# Designing a nanobody against ribosomal protein bS6

The target was small ribosomal subunit protein bS6.

Target sequence: MTKYEIMFILSTHLTDEEKKESVAKVEDILAKAGAQEISTEIMGERKLAYPIKKKENGYYVLTNFVIDGTKLIDVETKLNITESLLKYMIVKNEK

Starting nanobody, numbered sequentially rather than by an antibody scheme: EVQLVESGGGLVQAGGSLRLSCVASGIDIEDNFMAWYRQPPGNERDWVATILGDMTMIADSVKGRFTVSRDNAKNTLYLQMNSLEPEDTATYYCWDDEDNIWGQGTLVTVSS

Modelled complex:
């Protein structure tokens, strides 16, 4: 089990409820893949320097989790079809 | 053609500071996830820091000691390394997410 972080960006056109649902969806994807110690920090709305999917702003969320690294491909597969995500990046953080 | 060129590495005593630079050409660093990784001798590359826009992420092992920044006018990414420890000895690489391009690396050696 190794510690990872995911930073993901949501459309600011989403309602507050839709943002909450999108965060919950990401957490559910992680949990269903066996992730533990899931902890989410809202970083907030920030201006994008370059339009992602024709958006000028993004809503940034950071989630820490611990998972068996062999399960990451399953997580990424489900994240890639999650329409509310403009972009995400998963990094391995400390052993 | 996208190119990333790191510089600023060298020999430094424990407790010291270094500032690494990564000059990019062929891309605008403002628009991409840019990151620093490091490869300690005989080990795999480890993530150090990421920047996109005004948003930064720093690895727990260096949080509070390292900061990442950029100068868009110079198209240059920086890594400020303070309170260096021998365990920070590694080749440091700049990375661009969009093209998955690495620089050639700059060696940092921290002596006790």
């Amino acid at each position: 089990m190794t510690k990872y972080e995911i930073m993901f960006i949501l459309s600011t056109h989403l309602t507050d409820e839709e943002k909450k649902e999108s965060v919950a969806k990401v957490e559910d994807i992680l949990a269903k893949a066996g992730a533990q110690e899931i902890s989410t920090e809202i970083m907030g709305e920030r201006k994008l320097a370059y339009p992602i999917k024709k958006k000028e702003n993004g809503y940034y969320v950071l989630t820490n989790f611990v998972i068996d690294g062999t399960k990451l491909i399953d997580v990424e597969t489900k994240l890639n079809i999650t329409e509310s995500l403009l972009k995400y990046m998963i990094v391995k953080n400390e052993k | 053609e996208v190119q990333l060129v790191e510089s600023g590495g060298g020999l430094v005593q424990a407790g010291g500071s270094l500032r690494l630079s990564c000059v990019a050409s062929g891309i605008d660093i403002e628009d991409n996830f840019m990151a620093w990784y490091r490869q300690p001798p005989g080990n795999e590359r480890d993530w150090v820091a990421t920047i996109l826009g005004d948003m930064t992420m720093i690895a727990d092992s260096v949080k509070g000691r390292f900061t990442v920044s950029r100068d868009n006018a110079k198209n240059t990414l920086y890594l400020q390394m303070n309170s260096l420890e021998p365990e920070d000895t590694a080749t440091y690489y700049c990375w661009d997410d969009e093209d998955n391009i690495w620089g050639q690396g700059t060696l940092v050696t921290v002596s006790s």

Every structure here was predicted, and every binding outcome was computed from those models rather than measured.

## The CDR loops and the target's strands

The first design changed binder leucine 52 to lysine and alanine 59 to threonine, both in CDR2. The leucine had rested against target Tyr60, while the alanine grazed target Asn93. The pair was predicted to be strongly deleterious. No reliable pose emerged, though placing a charge at a hydrophobic contact may have been costly.

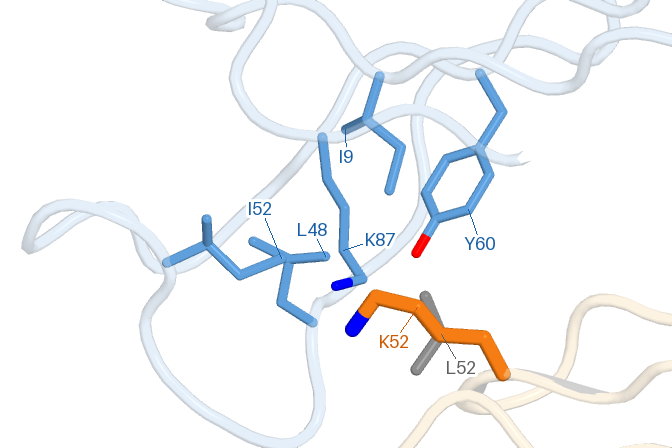
Leucine 52 to lysine, overlaid on the parent pose near target Tyr60, with the old side chain gray, the new orange and target residues blue. These views use one predicted model apiece and draw its polar contacts as dashes; the description keeps to bonds found in a majority of the models.

Next came glutamate 30 to aspartate in CDR1 and aspartate 54 to asparagine in CDR2. The glutamate had touched target Ala49, and the aspartate had formed a salt bridge with target Arg46. This design was computed to be unfavorable and could not be placed confidently. Removing the charge opposite the arginine was a plausible cause.

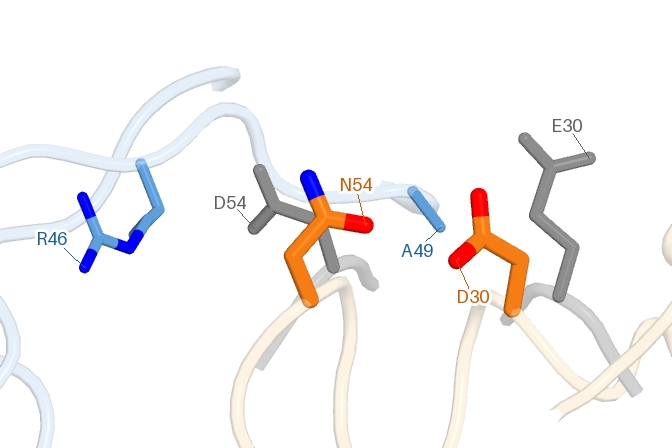
Glutamate 30 to aspartate and aspartate 54 to asparagine, with target Arg46 and Ala49.

Phenylalanine 33 to isoleucine, in CDR1, was paired with methionine 57 to arginine, in CDR2. The ring had contacted target Met7, Lys87 and Met89, and the methionine target Met7 and Leu62. Together they were predicted to diminish binding. The pose was uncertain, and neither substitution could be blamed alone.

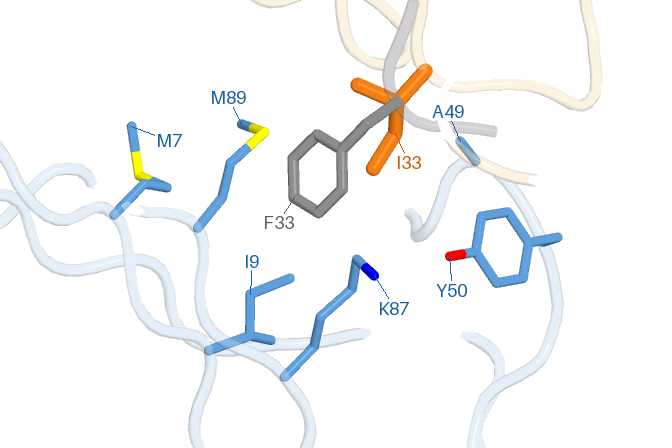
Phenylalanine 33 to isoleucine, near target Met7, Lys87 and Met89.

Threonine 50 to asparagine in CDR2 and tryptophan 95 to phenylalanine in CDR3 altered two residues that lay against target Met89. The result was computed to be unfavorable, with no dependable pose. A more polar side chain and a smaller ring may have covered the methionine less well.

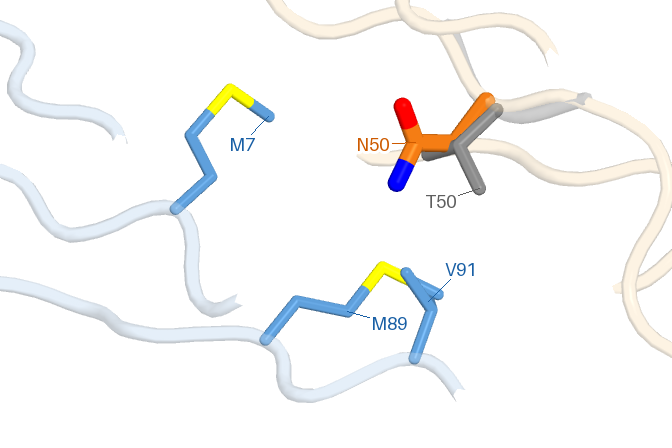
Threonine 50 to asparagine, near target Met7, Met89 and Val91.

Another design combined phenylalanine 33 to tyrosine with aspartate 97 to glutamate in CDR3. Both original residues had met target Lys87, the ring by packing and the acid through a salt bridge. The combination was predicted to be deleterious. Its contacts were unresolved, but an added hydroxyl or a longer acid might have fitted poorly there.

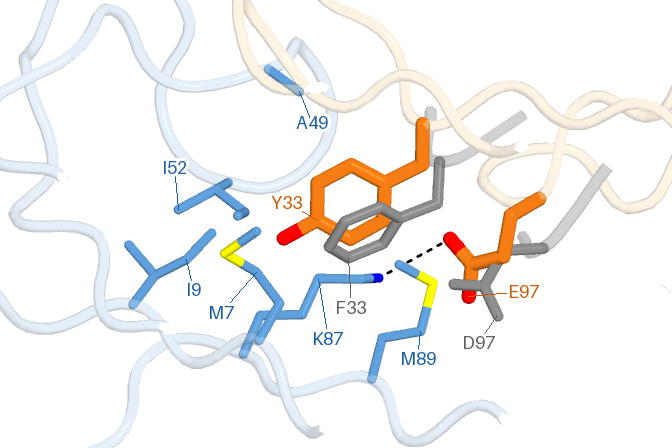
Phenylalanine 33 to tyrosine and aspartate 97 to glutamate, near target Lys87 and Met89.

Methionine 55 to valine shortened a CDR2 side chain that sat among target Met7, Met43, Arg46 and Tyr60. It was predicted to be neutral and was not kept. Valine reached the same partners, suggesting that a smaller hydrophobic residue sufficed.

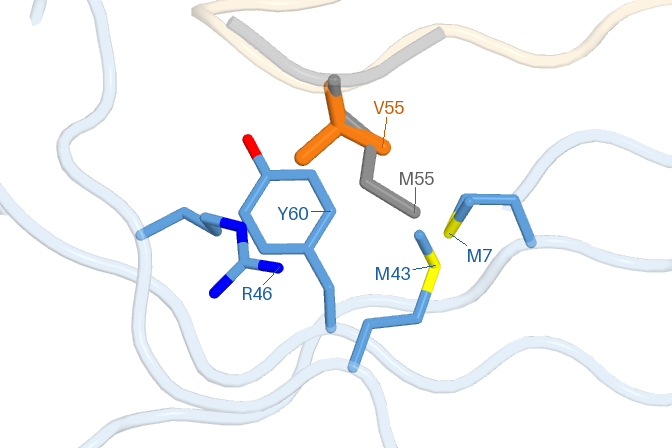
Methionine 55 to valine, among target Met7, Met43, Arg46 and Tyr60.

## Around target Ala49 and Tyr50

In CDR1, glutamate 30 to isoleucine accompanied aspartate 31 to tyrosine. The glutamate had leaned on target Ala49, while the aspartate only brushed target Ala49 and Tyr50. Predicted binding was essentially unchanged, so the parent sequence stayed. Binder Ile30 retained the alanine contact and Tyr31 packed against target Tyr50, but binder Leu52 lost target Tyr60. The gain and loss may have cancelled.

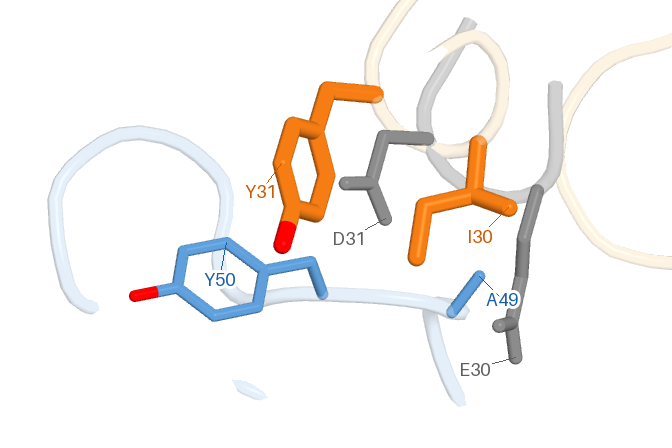
Glutamate 30 to isoleucine and aspartate 31 to tyrosine, beside target Ala49 and Tyr50.

Aspartate 31 to glutamate, at that same glancing contact, was then combined with threonine 50 to serine, where the threonine had touched target Met89. Binding was predicted to diminish sharply, and no pose could be trusted. Serine lacks threonine's methyl group, which might have mattered, but the contacts did not explain so large an effect.

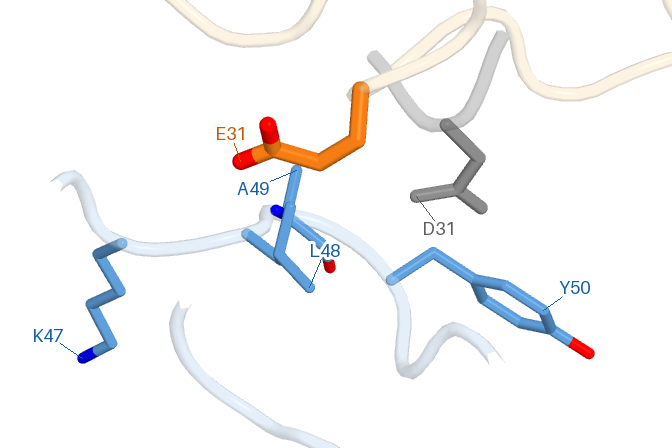
Aspartate 31 to glutamate, overlaid on the parent pose near target Ala49 and Tyr50.

## CDR1 and CDR2 around target Met7

The next design changed methionine 55 to isoleucine and methionine 57 to arginine. Both had touched target Met7, with the first also reaching target Met43, Arg46 and Tyr60, and the second target Leu62. The pair was predicted to be beneficial, and both substitutions entered the parent sequence.

Binder Arg57 formed a salt bridge with target Glu5 while still packing against target Met7. Binder Ile55 kept its other partners but lost that methionine, as did binder Phe33. Meanwhile, binder Asp60 no longer sat close to the like charge of target Glu5. Arginine offers both a hydrocarbon stem and a charged tip, so it probably suited this mixed surface, although the design did not separate the two substitutions.

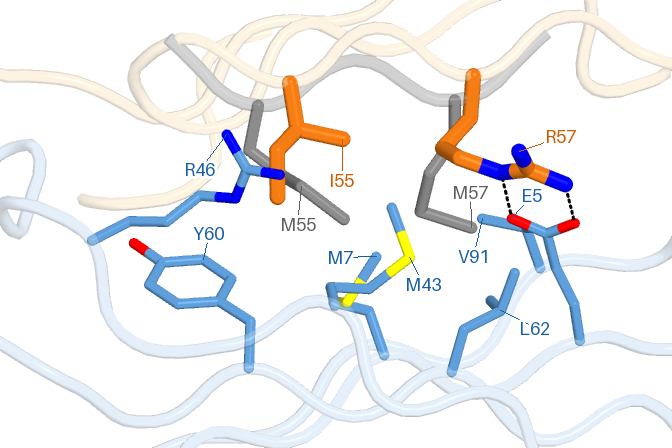
Methionine 55 to isoleucine and methionine 57 to arginine, near target Glu5, Met7 and Met43.

Phenylalanine 33 to isoleucine was then tried alone. In the new parent sequence, the ring lay against target Ile9, Ala49, Tyr50 and Lys87. The substitution was computed to be unfavorable. Isoleucine contacted target Tyr50, Lys87 and Met89, and binder Asp97 gained a hydrogen bond to target Tyr50, but binder Thr50 and Trp95 both lost target Met89. The ring may therefore have helped seat its neighbors.

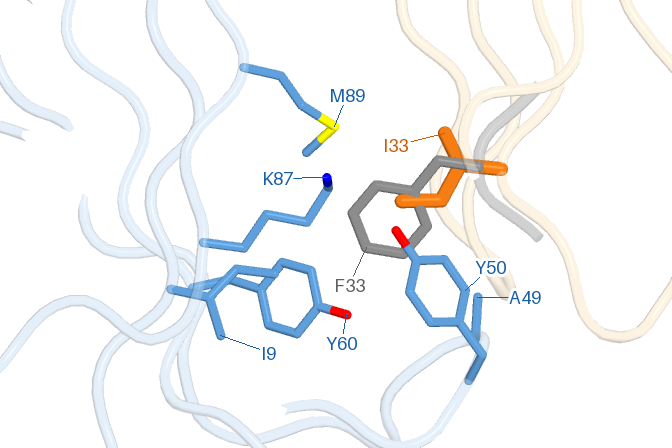
Phenylalanine 33 to isoleucine, near target Ile9, Tyr50, Lys87 and Met89.

Asparagine 32 to histidine enlarged a CDR1 residue that had only skimmed target Ala49 and Tyr50. This was predicted to diminish binding. Histidine packed against target Ala49, and binder Asp97 and Glu98 picked up target Tyr50. However, binder Phe33, Thr50 and Ile55 lost target Lys87, Met89 and Tyr60, respectively. Contacts with the target's loop apparently did not repay those lost on its strands.

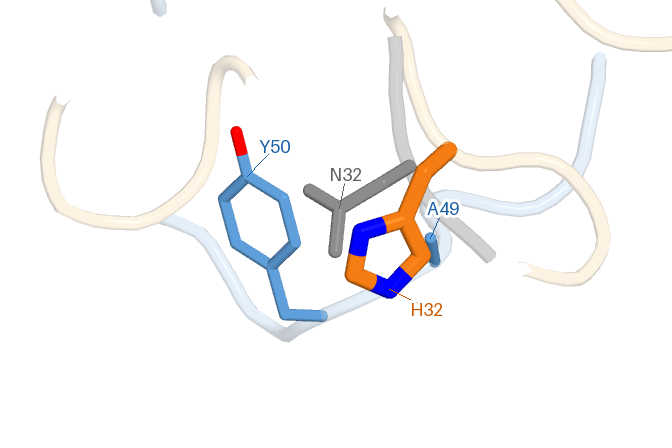
Asparagine 32 to histidine near target Ala49 and Tyr50, with the parent binder overlaid on the new pose.

Aspartate 28 to proline was coupled with phenylalanine 33 to isoleucine. The CDR1 aspartate had no consistent partner, whereas the ring had touched target Ile9, Ala49, Tyr50 and Lys87. The design was computed to be highly unfavorable and lacked a reliable pose. Since the isoleucine alone had cost less, proline may have added strain to the loop.

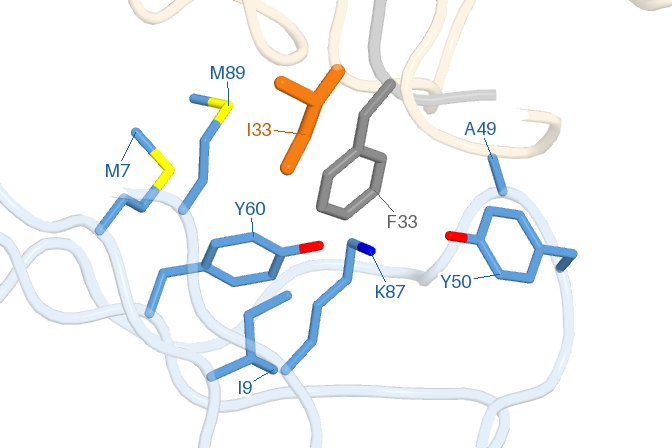
Phenylalanine 33 to isoleucine, near target Ile9, Ala49, Tyr50 and Lys87.

Arginine 57 to isoleucine replaced the residue that paired with target Glu5 and lay against target Met7. The effect was predicted to be strongly deleterious. Isoleucine preserved the methionine contact, but the salt bridge vanished and binder Asp60 was again close to target Glu5. This single substitution suggested that arginine supplied an electrostatic benefit that packing could not replace.

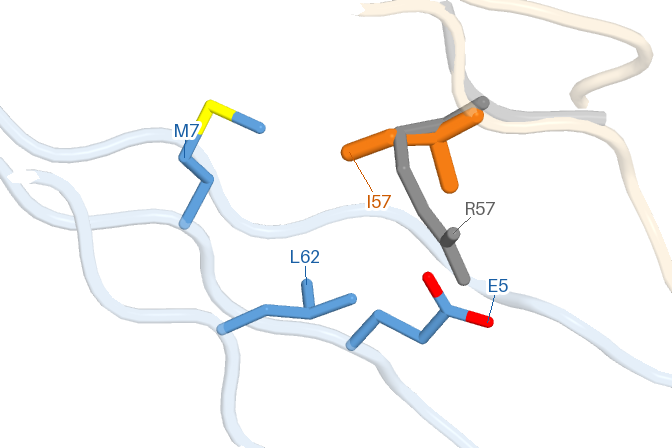
Arginine 57 to isoleucine, with target Glu5, Met7 and Leu62.

Back in CDR1, asparagine 32 to isoleucine came with phenylalanine 33 to leucine. The asparagine had grazed target Ala49 and Tyr50, while the ring had packed against both and against target Ile9 and Lys87. These changes were predicted to diminish binding greatly. No trustworthy pose was available, but leucine may have been a poor substitute for a flat aromatic surface.

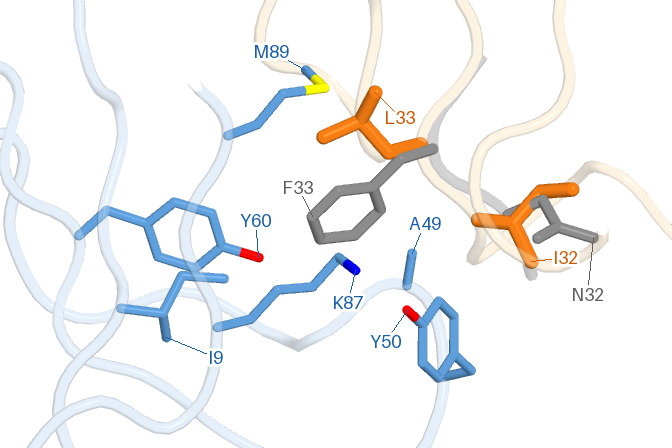
Asparagine 32 to isoleucine and phenylalanine 33 to leucine, overlaid on the parent pose near target Ala49, Tyr50 and Lys87.

Aspartate 31 to isoleucine and arginine 57 to lysine followed. The aspartate had rested on target Tyr50, and the arginine had engaged target Glu5 and Met7. The pair was computed to be very unfavorable, leaving the pose uncertain. Lysine kept the charge but perhaps lacked arginine's reach and hydrogen-bonding geometry; the isoleucine could equally have been responsible.

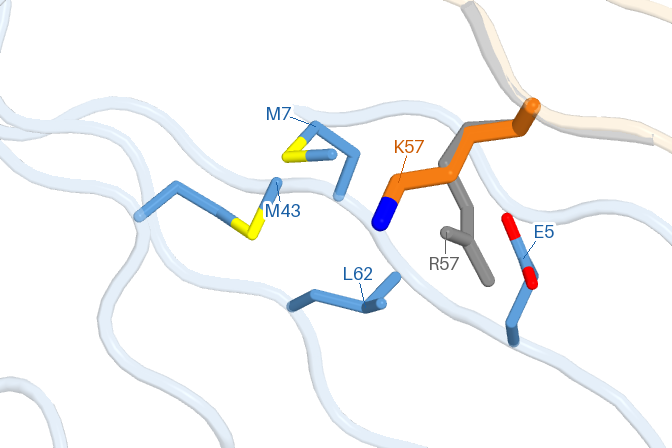
Arginine 57 to lysine, overlaid on the parent pose near target Glu5 and Met7.

## Around target Tyr60 and Lys87

Glutamate 30 to proline was combined with leucine 52 to valine. By now the glutamate made only faint contact with target Ala49, and the leucine lay against target Met7 and Met89. The design was predicted to boost binding and became the parent sequence.

Binder Pro30 still only brushed the alanine, while Val52 settled against target Tyr60. Elsewhere, binder Asp31 gained target Leu48 and binder Phe33 regained target Met7. A stiffer CDR1 or a smaller side chain in CDR2 might have let the ring seat better, but neither substitution was tested alone.

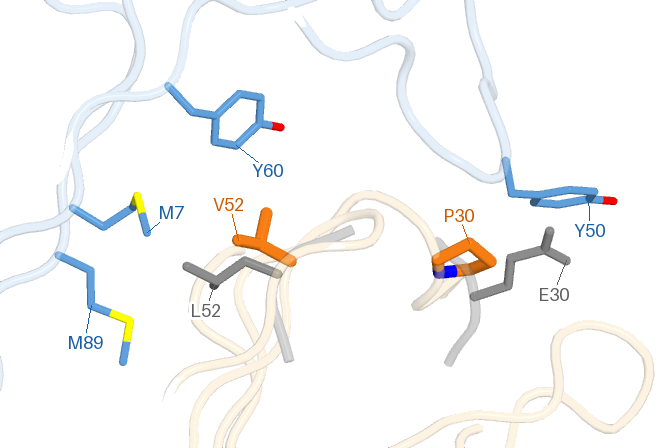
Glutamate 30 to proline and leucine 52 to valine, with target Met7, Tyr50, Tyr60 and Met89.

Aspartate 97 to asparagine removed the charge from the CDR3 residue that formed a salt bridge with target Lys87. It was predicted to be neutral, and the parent sequence kept aspartate. Asparagine touched target Met89, while neighboring binder Glu98 packed against the lysine, possibly compensating for the lost bridge.

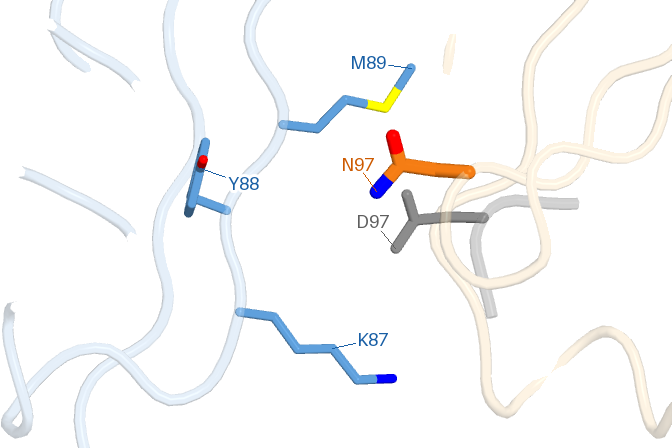
Aspartate 97 to asparagine, beside target Lys87, Tyr88 and Met89.

Phenylalanine 33 to leucine was next joined by aspartate 97 to glycine. The ring had spanned target Met7, Ile9, Lys87, Tyr88 and Met89, and the acid had paired with target Lys87. This combination was predicted to be severely deleterious, and its placement was unreliable. Because asparagine had been tolerated at binder position 97, the missing ring or glycine's flexibility seemed likelier causes than lost charge alone.

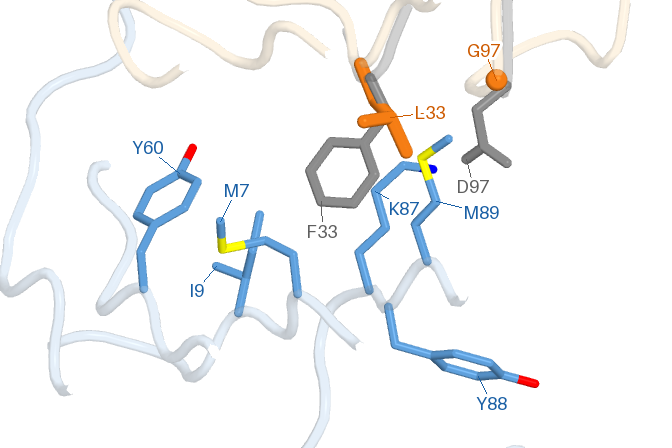
Phenylalanine 33 to leucine and aspartate 97 to glycine, overlaid on the parent pose near target Met7, Lys87 and Met89.

Glycine 53 to proline changed a CDR2 residue that had no lasting contact with the target. The substitution was computed to be favorable and was carried forward. Proline packed against target Arg46 and Tyr60, and binder Asn32 gained a hydrogen bond to target Lys55. The proline ring probably filled unused space and may also have steadied the loop.

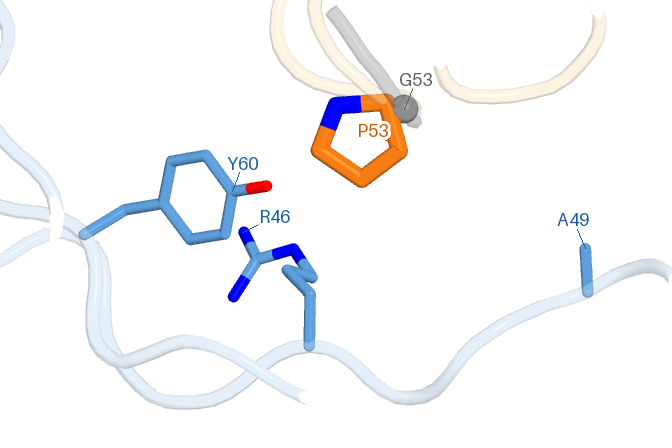
Glycine 53 to proline, near target Arg46, Ala49 and Tyr60.

## The whole interface

The best design carried five substitutions: glutamate 30 to proline, leucine 52 to valine, glycine 53 to proline, methionine 55 to isoleucine and methionine 57 to arginine. Together they were predicted to boost binding greatly over the starting nanobody, with a confidently modelled interface.

Final sequence: EVQLVESGGGLVQAGGSLRLSCVASGIDIPDNFMAWYRQPPGNERDWVATIVPDITRIADSVKGRFTVSRDNAKNTLYLQMNSLEPEDTATYYCWDDEDNIWGQGTLVTVSS

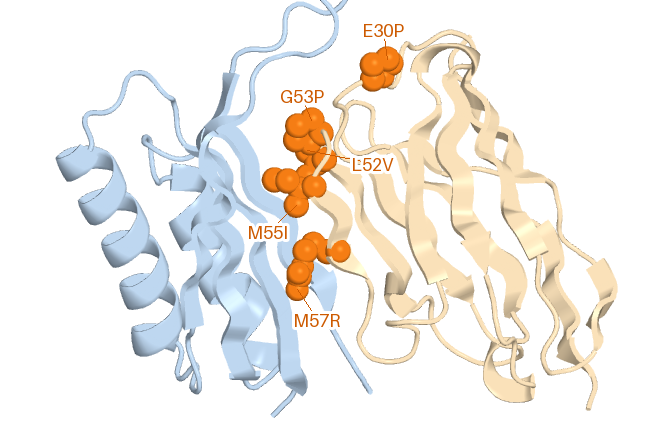
The final complex, with the target pale blue, the binder pale orange and side chains that differ from the start as orange spheres.

The predictions favored a hydrophobic center on the target's strands. Binder Phe33 covered target Met7, Ile9, Lys87 and Met89, with binder Thr50 and Trp95 also meeting that last methionine. Compact nonpolar residues, binder Val52, Pro53 and Ile55, gathered around target Tyr60.

Around this center, the models favored complementary charges, most clearly binder Arg57 opposite target Glu5. Binder Asp54 paired with target Arg46 and binder Asp97 with target Lys87, although the latter bridge appeared dispensable. In the binder's framework, Trp47 touched target Val91 and Asn93, and Asp60 engaged target Lys3 and Asn93; neither was varied. Along the edge, binder Asp28, Pro30, Asp31 and Asn32 supplied hydrogen bonds to the target loop carrying Ala49, Lys53 and Lys55.

The predictions argued against replacing binder Phe33 or Arg57, and against gaining loop contacts at the expense of strand packing. More tentatively, because the evidence came from paired substitutions, they favored keeping binder Thr50, Asp54 and Trp95 and avoiding a positive charge at binder position 52.